Engineer: The site on this target, a 1,4-alpha-glucan branching enzyme, mixes greasy side chains with arginines, lysines and backbone groups along strands and loops. How can a nanobody cover the nonpolar parts while satisfying the polar ones?

The target sequence: MAEAKTTTNHDEIRQWVEARGGRPTVVEGTEGKDGEGLLRIDFAEPDDKLQPIDWDTFFKTFDDRDLAFLHQDKTAGGKPSRFFKFVRRDAETQRG

The starting nanobody: DVQLVESGGGLVHPGGSLRLSCAASGRTFSIEFMGWFRQAPGKDREFVAAIYWSSGSTYYADSVQGRFTISRDNDKNSVYLQMNSLKPEDTAVYYCAAFADGDGDDYGVLDIYWGRGTQVTVSS

The predicted pose of the binder on its target:
Amino acid sequence: MAEAKTTTNHDEIRQWVEARGGRPTVVEGTEGKDGEGLLRIDFAEPDDKLQPIDWDTFFKTFDDRDLAFLHQDKTAGGKPSRFFKFVRRDAETQRG
Amino acid sequence: DVQLVESGGGLVHPGGSLRLSCAASGRTFSIEFMGWFRQAPGKDREFVAAIYWSSGSTYYADSVQGRFTISRDNDKNSVYLQMNSLKPEDTAVYYCAAFADGDGDDYGVLDIYWGRGTQVTVSS
């Protein structure tokens, strides 16, 4: 039940996030000239620390930084999980 | 609940190098990324560099790209900033930051922890 999965598929990530009420953001003050910054998925009430971005910007930055999305679908208790991490794309991720 | 201690600041001539260190303690298991910000007198605090804790992926502000290198030691819960080709414009107090998730029902809510800062002065 507490099994985690890793993906680089944009639609899978978006669907997982939106199903849990999440949205794509960057950490306030880290934005560069092209609008990219430190990526974060935000599940909370509006937060001054995080600036919402569109999914196109999120996924461009995600791909450019060779990130993968590690996520847990359900907690050990069987409820939807909000656990995620940005991890490195590697041979294990590519084979899986 | 995360404590951050910076070190390695000092006075150097233009073109010189310094290496900053930041050690994290406390509830370090929740850290998503760590990084460095800086604040020069009379200016707003600005982003310098960050590293994603799990992936090791790095991100730099345009003004330091190619001159600064951020790295990590997960076993020591520490992050480092190697600063090369220093310029007077790099003069600032450098702050370590840790960005961490809350526990339980607060997972997915970002908390930010700051160190007290270390002075870097680049002067001819």

Analyst: We can take it one substitution at a time, comparing each variant with the reference, the best design so far. Every structure and outcome here comes from computation, not from an assay. Numbering is sequential along each chain rather than by an antibody scheme.

Engineer: The first trial is D101Y. The binder's Asp101, in CDR3, forms a salt bridge with the target's Arg40. Is it correct to say that the variant outperforms the reference?

Analyst: Incorrect; it is predicted to underperform, and its placement on the target is uncertain. A neutral tyrosine cannot balance the arginine's charge, which probably explains the loss.

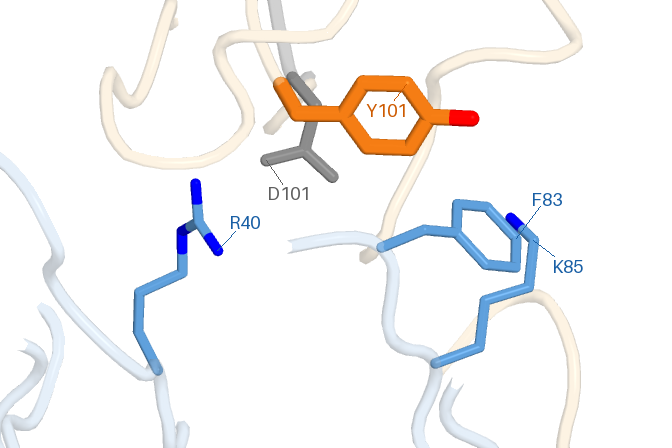
D101Y near the target's Arg40, Phe83 and Lys85, with the old side chain gray, the new one orange and target residues blue. These views use one predicted model apiece and draw its polar contacts as dashes; a bond that most other predictions lack is treated as absent in the text.

Engineer: The binder's Tyr107, also in CDR3, lies against the target's Arg82 and Phe83 and hydrogen-bonds to the Phe84 backbone. Does Y107W improve complementarity?

Analyst: Yes, predicted binding improves, and this becomes the reference. Trp107 keeps those contacts and extends its packing to the target's Phe84 and Lys85, although the binder's Gly108 loses a backbone bond to Arg40. The larger ring seems to cover more strand while still donating a hydrogen bond.

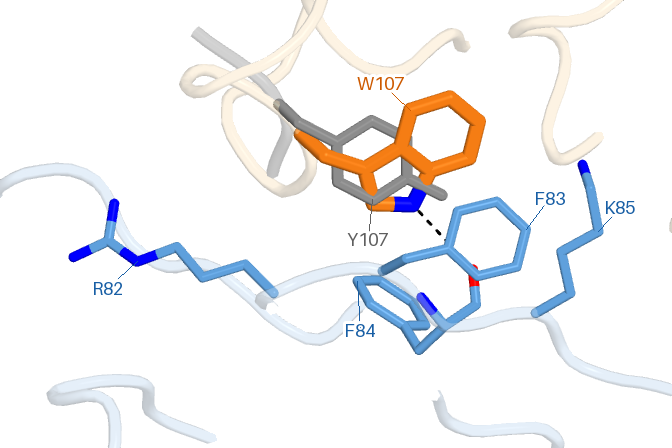
Y107W beside target residues Arg82, Phe83, Phe84 and Lys85.

Engineer: The binder's Asp105, in the same loop, only grazes the target's Arg82. What would you anticipate from D105E?

Analyst: Essentially no change in the prediction, so the reference stays. Glutamate has the same charge and remains just as marginal to Arg82, so the extra length apparently adds nothing.

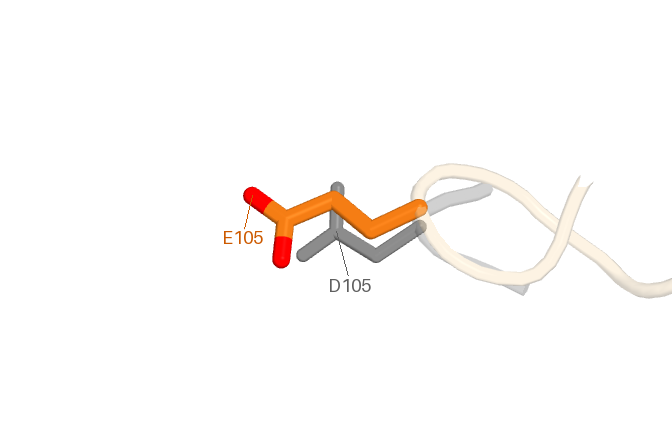
D105E, with no target residue close enough to be drawn.

Engineer: In CDR2, the binder's Tyr52 rests on the target's Leu38 and Phe86 and hydrogen-bonds to the Leu39 backbone. Does Y52W confer improved recognition?

Analyst: No, predicted recognition worsens sharply, and no reliable complex emerges. Tryptophan is bulkier and holds its donor in a different place, so it may be unable to reproduce that backbone bond.

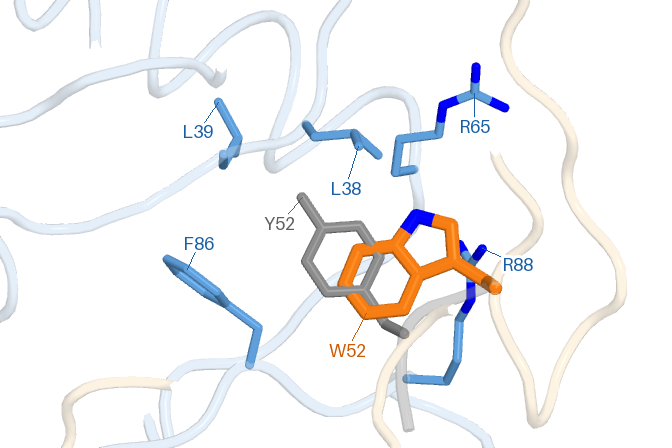
Y52W among the target's Leu38, Leu39, Arg65, Phe86 and Arg88.

Engineer: The binder's Phe99, in CDR3, contacts the target's Val27. Is it correct to say that F99L outperforms the reference?

Analyst: Incorrect; it is predicted to underperform badly, with no dependable binding position. Leucine is hydrophobic too, so the ring's reach or flat shape probably matters.

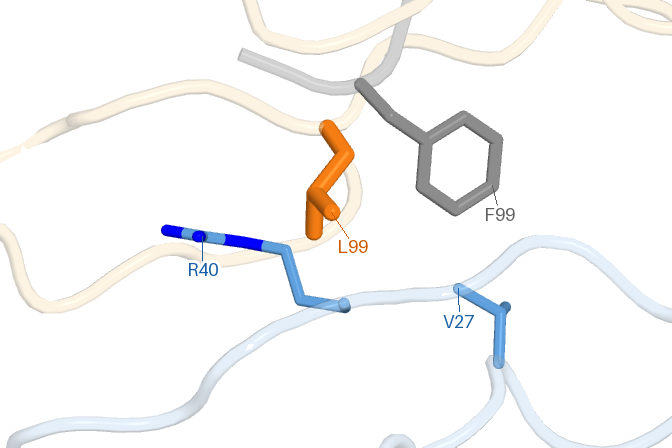
F99L near the target's Val27 and Arg40.

Engineer: The binder's Gly108, in CDR3, now makes a backbone-to-backbone hydrogen bond with the target's Phe43. Does G108W improve complementarity?

Analyst: No, modelled binding worsens. Trp108 leans on the target's Phe43 and Arg82 and bonds through its backbone to Arg40. But the binder's Trp107 loses its bond to Phe84, and Val109 leaves the target's Ala44. The added bulk seems to pay for its contacts by displacing its neighbors.

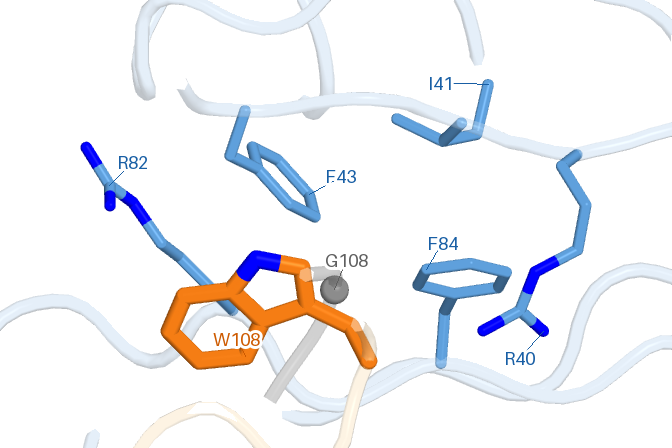
G108W with target residues Arg40, Ile41, Phe43, Arg82 and Phe84.

Engineer: The binder's Ser54, in CDR2, sits against the target's Val87. What would you expect from S54G?

Analyst: A steep predicted decline, with no trustworthy placement. Glycine removes the contacting side chain and may loosen the loop, though so modest a contact hardly explains the size of the drop.

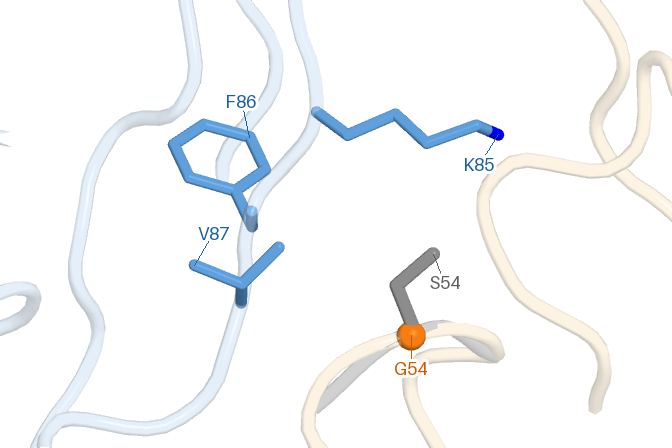
S54G overlaid on the reference pose, near the target's Lys85, Phe86 and Val87.

Engineer: The binder's Ala50, at the start of CDR2, touches the target's Leu38. Does A50Y confer improved recognition?

Analyst: No, computed recognition is far worse, and the docking becomes uncertain. A methyl group already reaches Leu38, so there is probably no room for a ring.

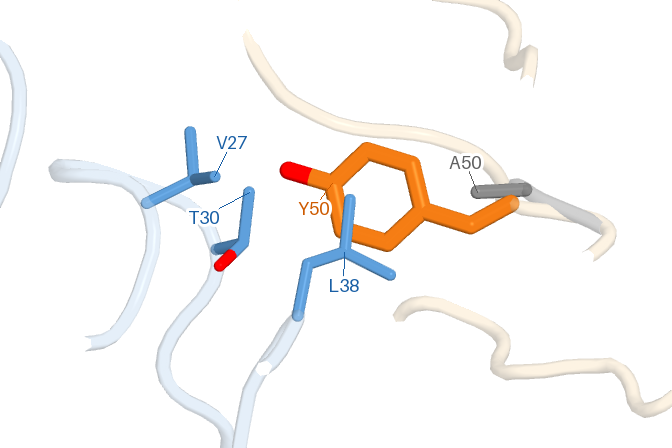
A50Y overlaid on the reference pose, near the target's Val27, Thr30 and Leu38.

Engineer: The binder's Gly56, in CDR2, has no consistent contact with the target. Is it correct to say that G56E outperforms the reference?

Analyst: Incorrect; predicted performance is on par, and the substitution is not kept. Glu56 just brushes the target's Arg88. Opposite charges at an exposed edge likely gain little when water solvates both.

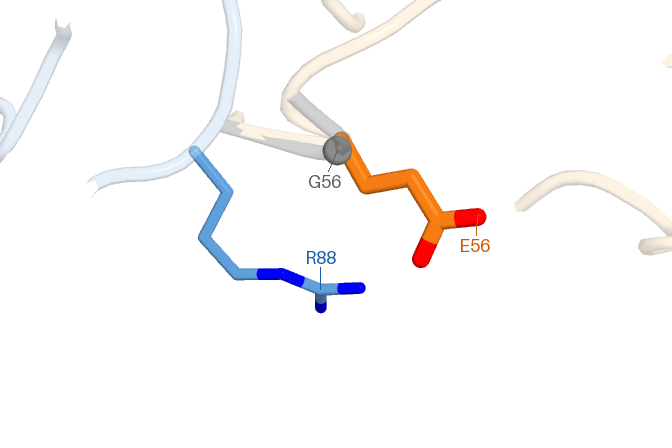
G56E near the target's Arg88.

Engineer: Back to the binder's Tyr52, with its packing on the target's Leu38 and Phe86 and its bond to Leu39. Does Y52G improve complementarity?

Analyst: No, predicted binding worsens greatly, without a credible pose. Glycine gives up both ring and hydroxyl, so this trial cannot separate their contributions.

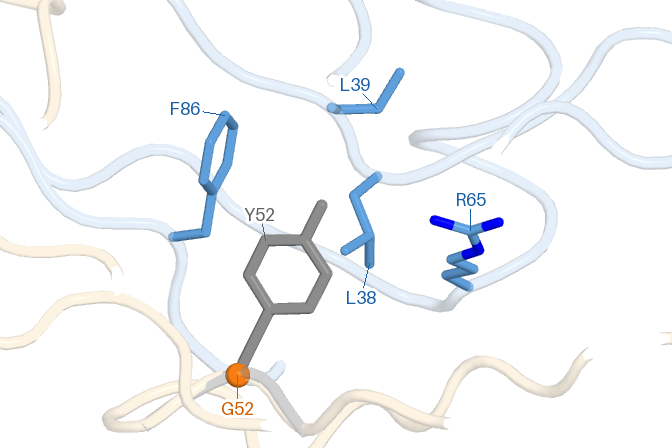
Y52G overlaid on the reference pose, with the target's Leu38, Leu39, Arg65 and Phe86.

Engineer: In CDR1, the binder's Phe33 packs against the target's Val27 and Leu38. What would you anticipate from F33P?

Analyst: A predicted decline. Pro33 holds Leu38 but not Val27, while the binder's Glu32 gains a backbone bond to the target's Arg40. Proline restricts the backbone and lacks an amide hydrogen, which may suit this position poorly.

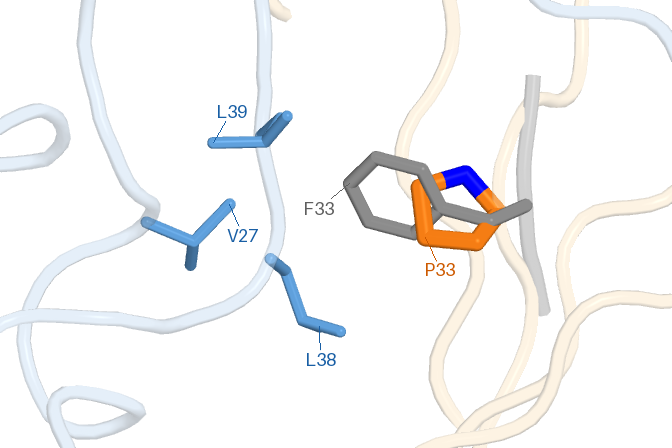
F33P beside the target's Val27, Leu38 and Leu39.

Engineer: Y52F keeps the binder's ring that meets the target's Leu38 and Phe86, but removes its hydroxyl. Does it confer improved recognition?

Analyst: No, predicted recognition falls heavily, and the complex cannot be placed with confidence. Since only the hydroxyl differs, its bond to the target's Leu39 backbone is the likely requirement. That also fits the tryptophan and glycine results.

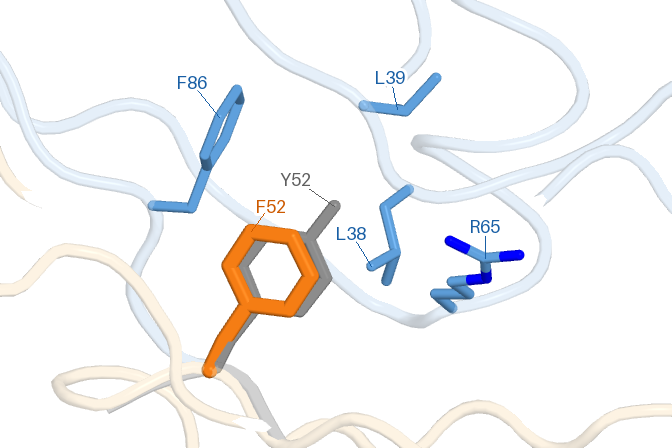
Y52F overlaid on the reference pose, with the target's Leu38, Leu39, Arg65 and Phe86.

Engineer: D101Q puts an amide in place of the binder's carboxylate that pairs with the target's Arg40. Is it correct to say that it outperforms the reference?

Analyst: Incorrect; it is predicted to underperform. Gln101 makes only glancing contact with the target's Arg40 and Phe84, and the binder's Arg72 comes close to the like-charged Arg88 of the target. Both neutral replacements fall short, suggesting that position 101 needs its negative charge.

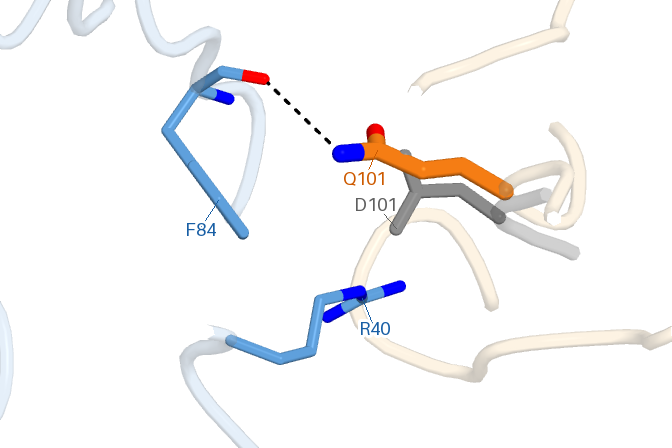
D101Q near the target's Arg40 and Phe84.

Engineer: Return to the binder's Phe33, against the target's Val27 and Leu38. Does F33S improve complementarity?

Analyst: Yes, modelled binding improves, and the new reference carries Y107W/F33S. Ser33 touches only Leu38. The binder's Tyr52 gains packing on the target's Leu39 and Arg65, plus a hydrogen bond to Arg65, while the binder's Phe47 and Tyr59 leave Leu38. Perhaps the smaller residue lets CDR2 settle differently. Proline also gave up Val27, so its trouble more likely lies in the backbone.

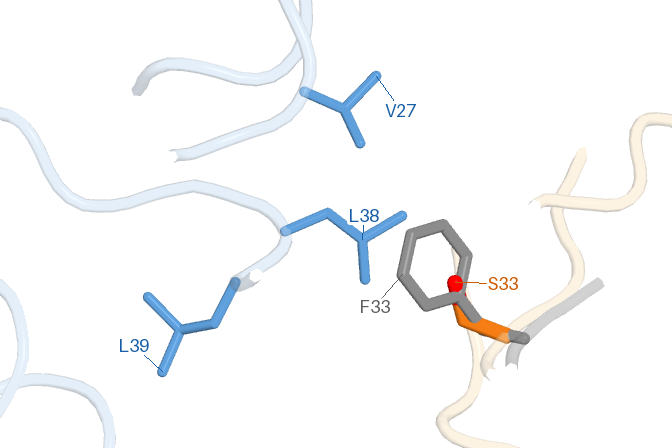
F33S beside the target's Val27, Leu38 and Leu39.

Engineer: The binder's Trp107 covers the target's Arg82, Phe83 and Phe84 and bonds to the Phe84 backbone. What would you expect from W107I?

Analyst: A large predicted decline. Ile107 retains only Arg82, and the binder's Phe29 loses a backbone bond to the target's Lys85. Tyrosine and tryptophan each offer a flat face and a side-chain donor; isoleucine has neither, so hydrophobicity alone seems insufficient.

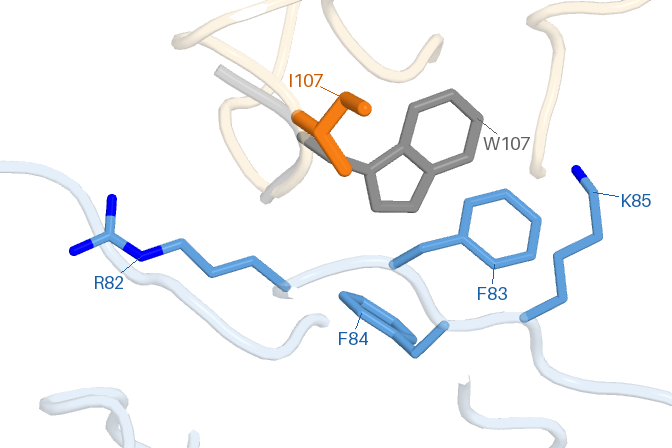
W107I with target residues Arg82, Phe83, Phe84 and Lys85.

Engineer: The binder's Tyr52 now touches the target's Leu38, Leu39, Arg65, Leu67 and Phe86, bonding to Arg65 and the Leu39 backbone. Does Y52F confer improved recognition in this setting?

Analyst: No, computed recognition again worsens drastically, with no reliable arrangement. Even this broader packing apparently cannot compensate for the missing hydroxyl.

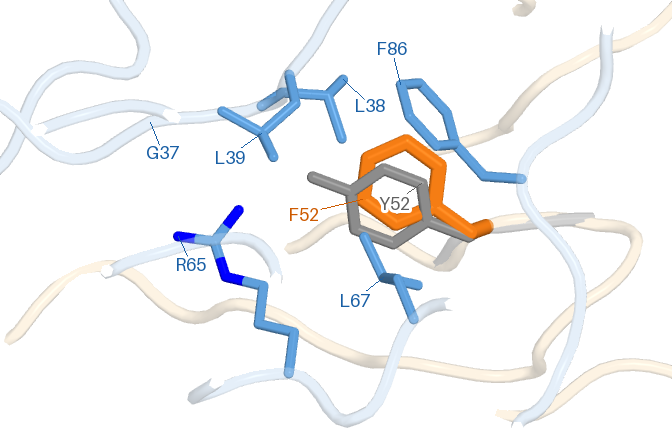
Y52F overlaid on the reference pose, with the target's Gly37, Leu38, Leu39, Arg65, Leu67 and Phe86.

Engineer: The binder's Tyr59, in CDR2, hydrogen-bonds to the backbones of the target's Thr30, Gly32 and Glu36, and packs against Thr30, Glu36, Gly37 and Arg65. Is it correct to say that Y59W outperforms the reference?

Analyst: Correct; it is predicted to outperform, so Y107W/F33S/Y59W becomes the reference. Trp59 keeps just the Thr30 bond and lies on Glu36 and Gly37. The target's Arg65 leaves the binder's Tyr52, instead packing with Ser57 and bonding to the Thr58 backbone. A broad ring may suit this glycine-rich target loop, though the gain could also come from the rearrangement around Arg65.

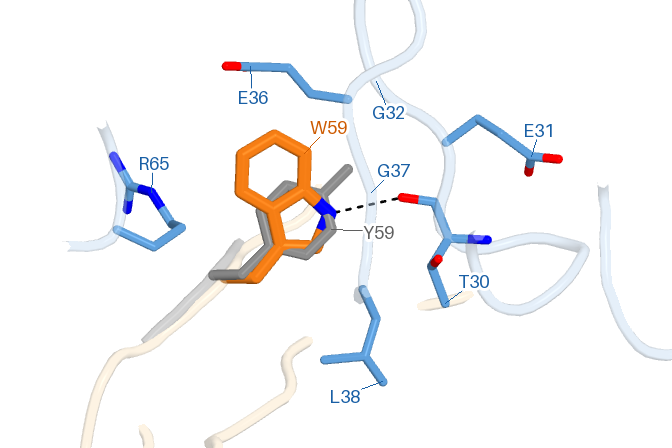
Y59W against the target's Thr30, Glu31, Gly32, Glu36, Gly37, Leu38 and Arg65.

Engineer: The binder's Ser57, in CDR2, packs on the target's Arg65 and hydrogen-bonds to its backbone. Does S57P improve complementarity?

Analyst: No, predicted binding worsens severely. Pro57 touches the target's Arg65 and Leu67, but the hydrogen bond is gone, as is the one from the binder's Thr58. The binder's Ser54 also leaves Val87. Proline cannot donate a hydrogen bond and probably reshapes the loop.

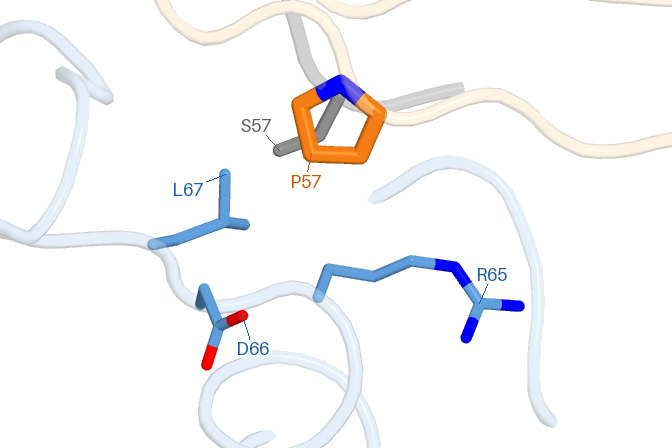
S57P near the target's Arg65, Asp66 and Leu67.

Engineer: The binder's Ser55, in CDR2, meets the target's Val87 and Arg88. What would you anticipate from S55L?

Analyst: A large decline in predicted binding. Leu55 keeps both contacts and adds the target's Leu67, but the binder's Tyr52 loses its packing on Leu39, and Ser57 its packing on Arg65. The bulk may shift the loop, although the contacts only partly explain such a drop.

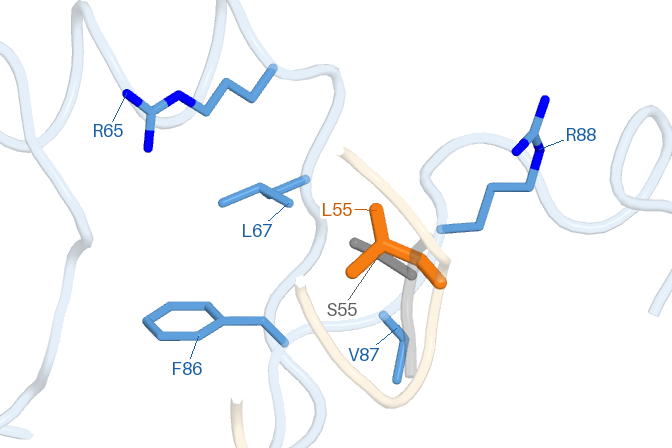
S55L among the target's Arg65, Leu67, Phe86, Val87 and Arg88.

Engineer: Which design comes out best overall?

Analyst: The Y107W/F33S/Y59W variant, which is predicted to bind far better than the start and has a confidently modelled interface.

Its sequence: DVQLVESGGGLVHPGGSLRLSCAASGRTFSIESMGWFRQAPGKDREFVAAIYWSSGSTWYADSVQGRFTISRDNDKNSVYLQMNSLKPEDTAVYYCAAFADGDGDDWGVLDIYWGRGTQVTVSS

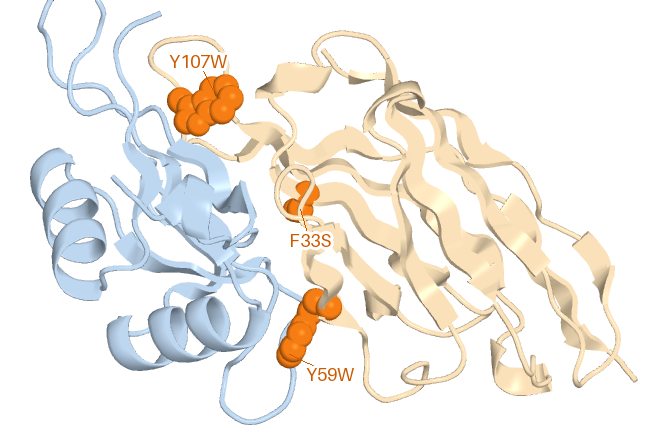
The whole final complex, with the target pale blue, the binder pale orange and side chains that differ from the start as orange spheres.

Engineer: So what does this target want from a binder?

Analyst: The predictions favor aromatic residues matched to particular patches, often with a hydrogen bond to the target's backbone. The binder's Tyr52 needs its hydroxyl for Leu39, with its ring against Leu38 and Phe86. Tryptophan is preferred at 107, along the target's Arg82 to Lys85, and at 59, on the loop from Thr30 to Gly37. Phe99 covers the target's Val27 and Leu38, and Asp101 supplies a negative charge for Arg40.

Around these, the predictions favor small binder residues: alanine at 50, serine at 33, 54, 55 and 57, and glycine at 108. They disfavor bulk at 50, 55 and 108, proline at 33 and 57, glycine at 54, and the aliphatic replacements tried at 99 and 107. Glutamate at the peripheral positions 56 and 105 makes little difference. Extra contacts alone are no guide, since a larger side chain can gain them while its neighbors lose theirs.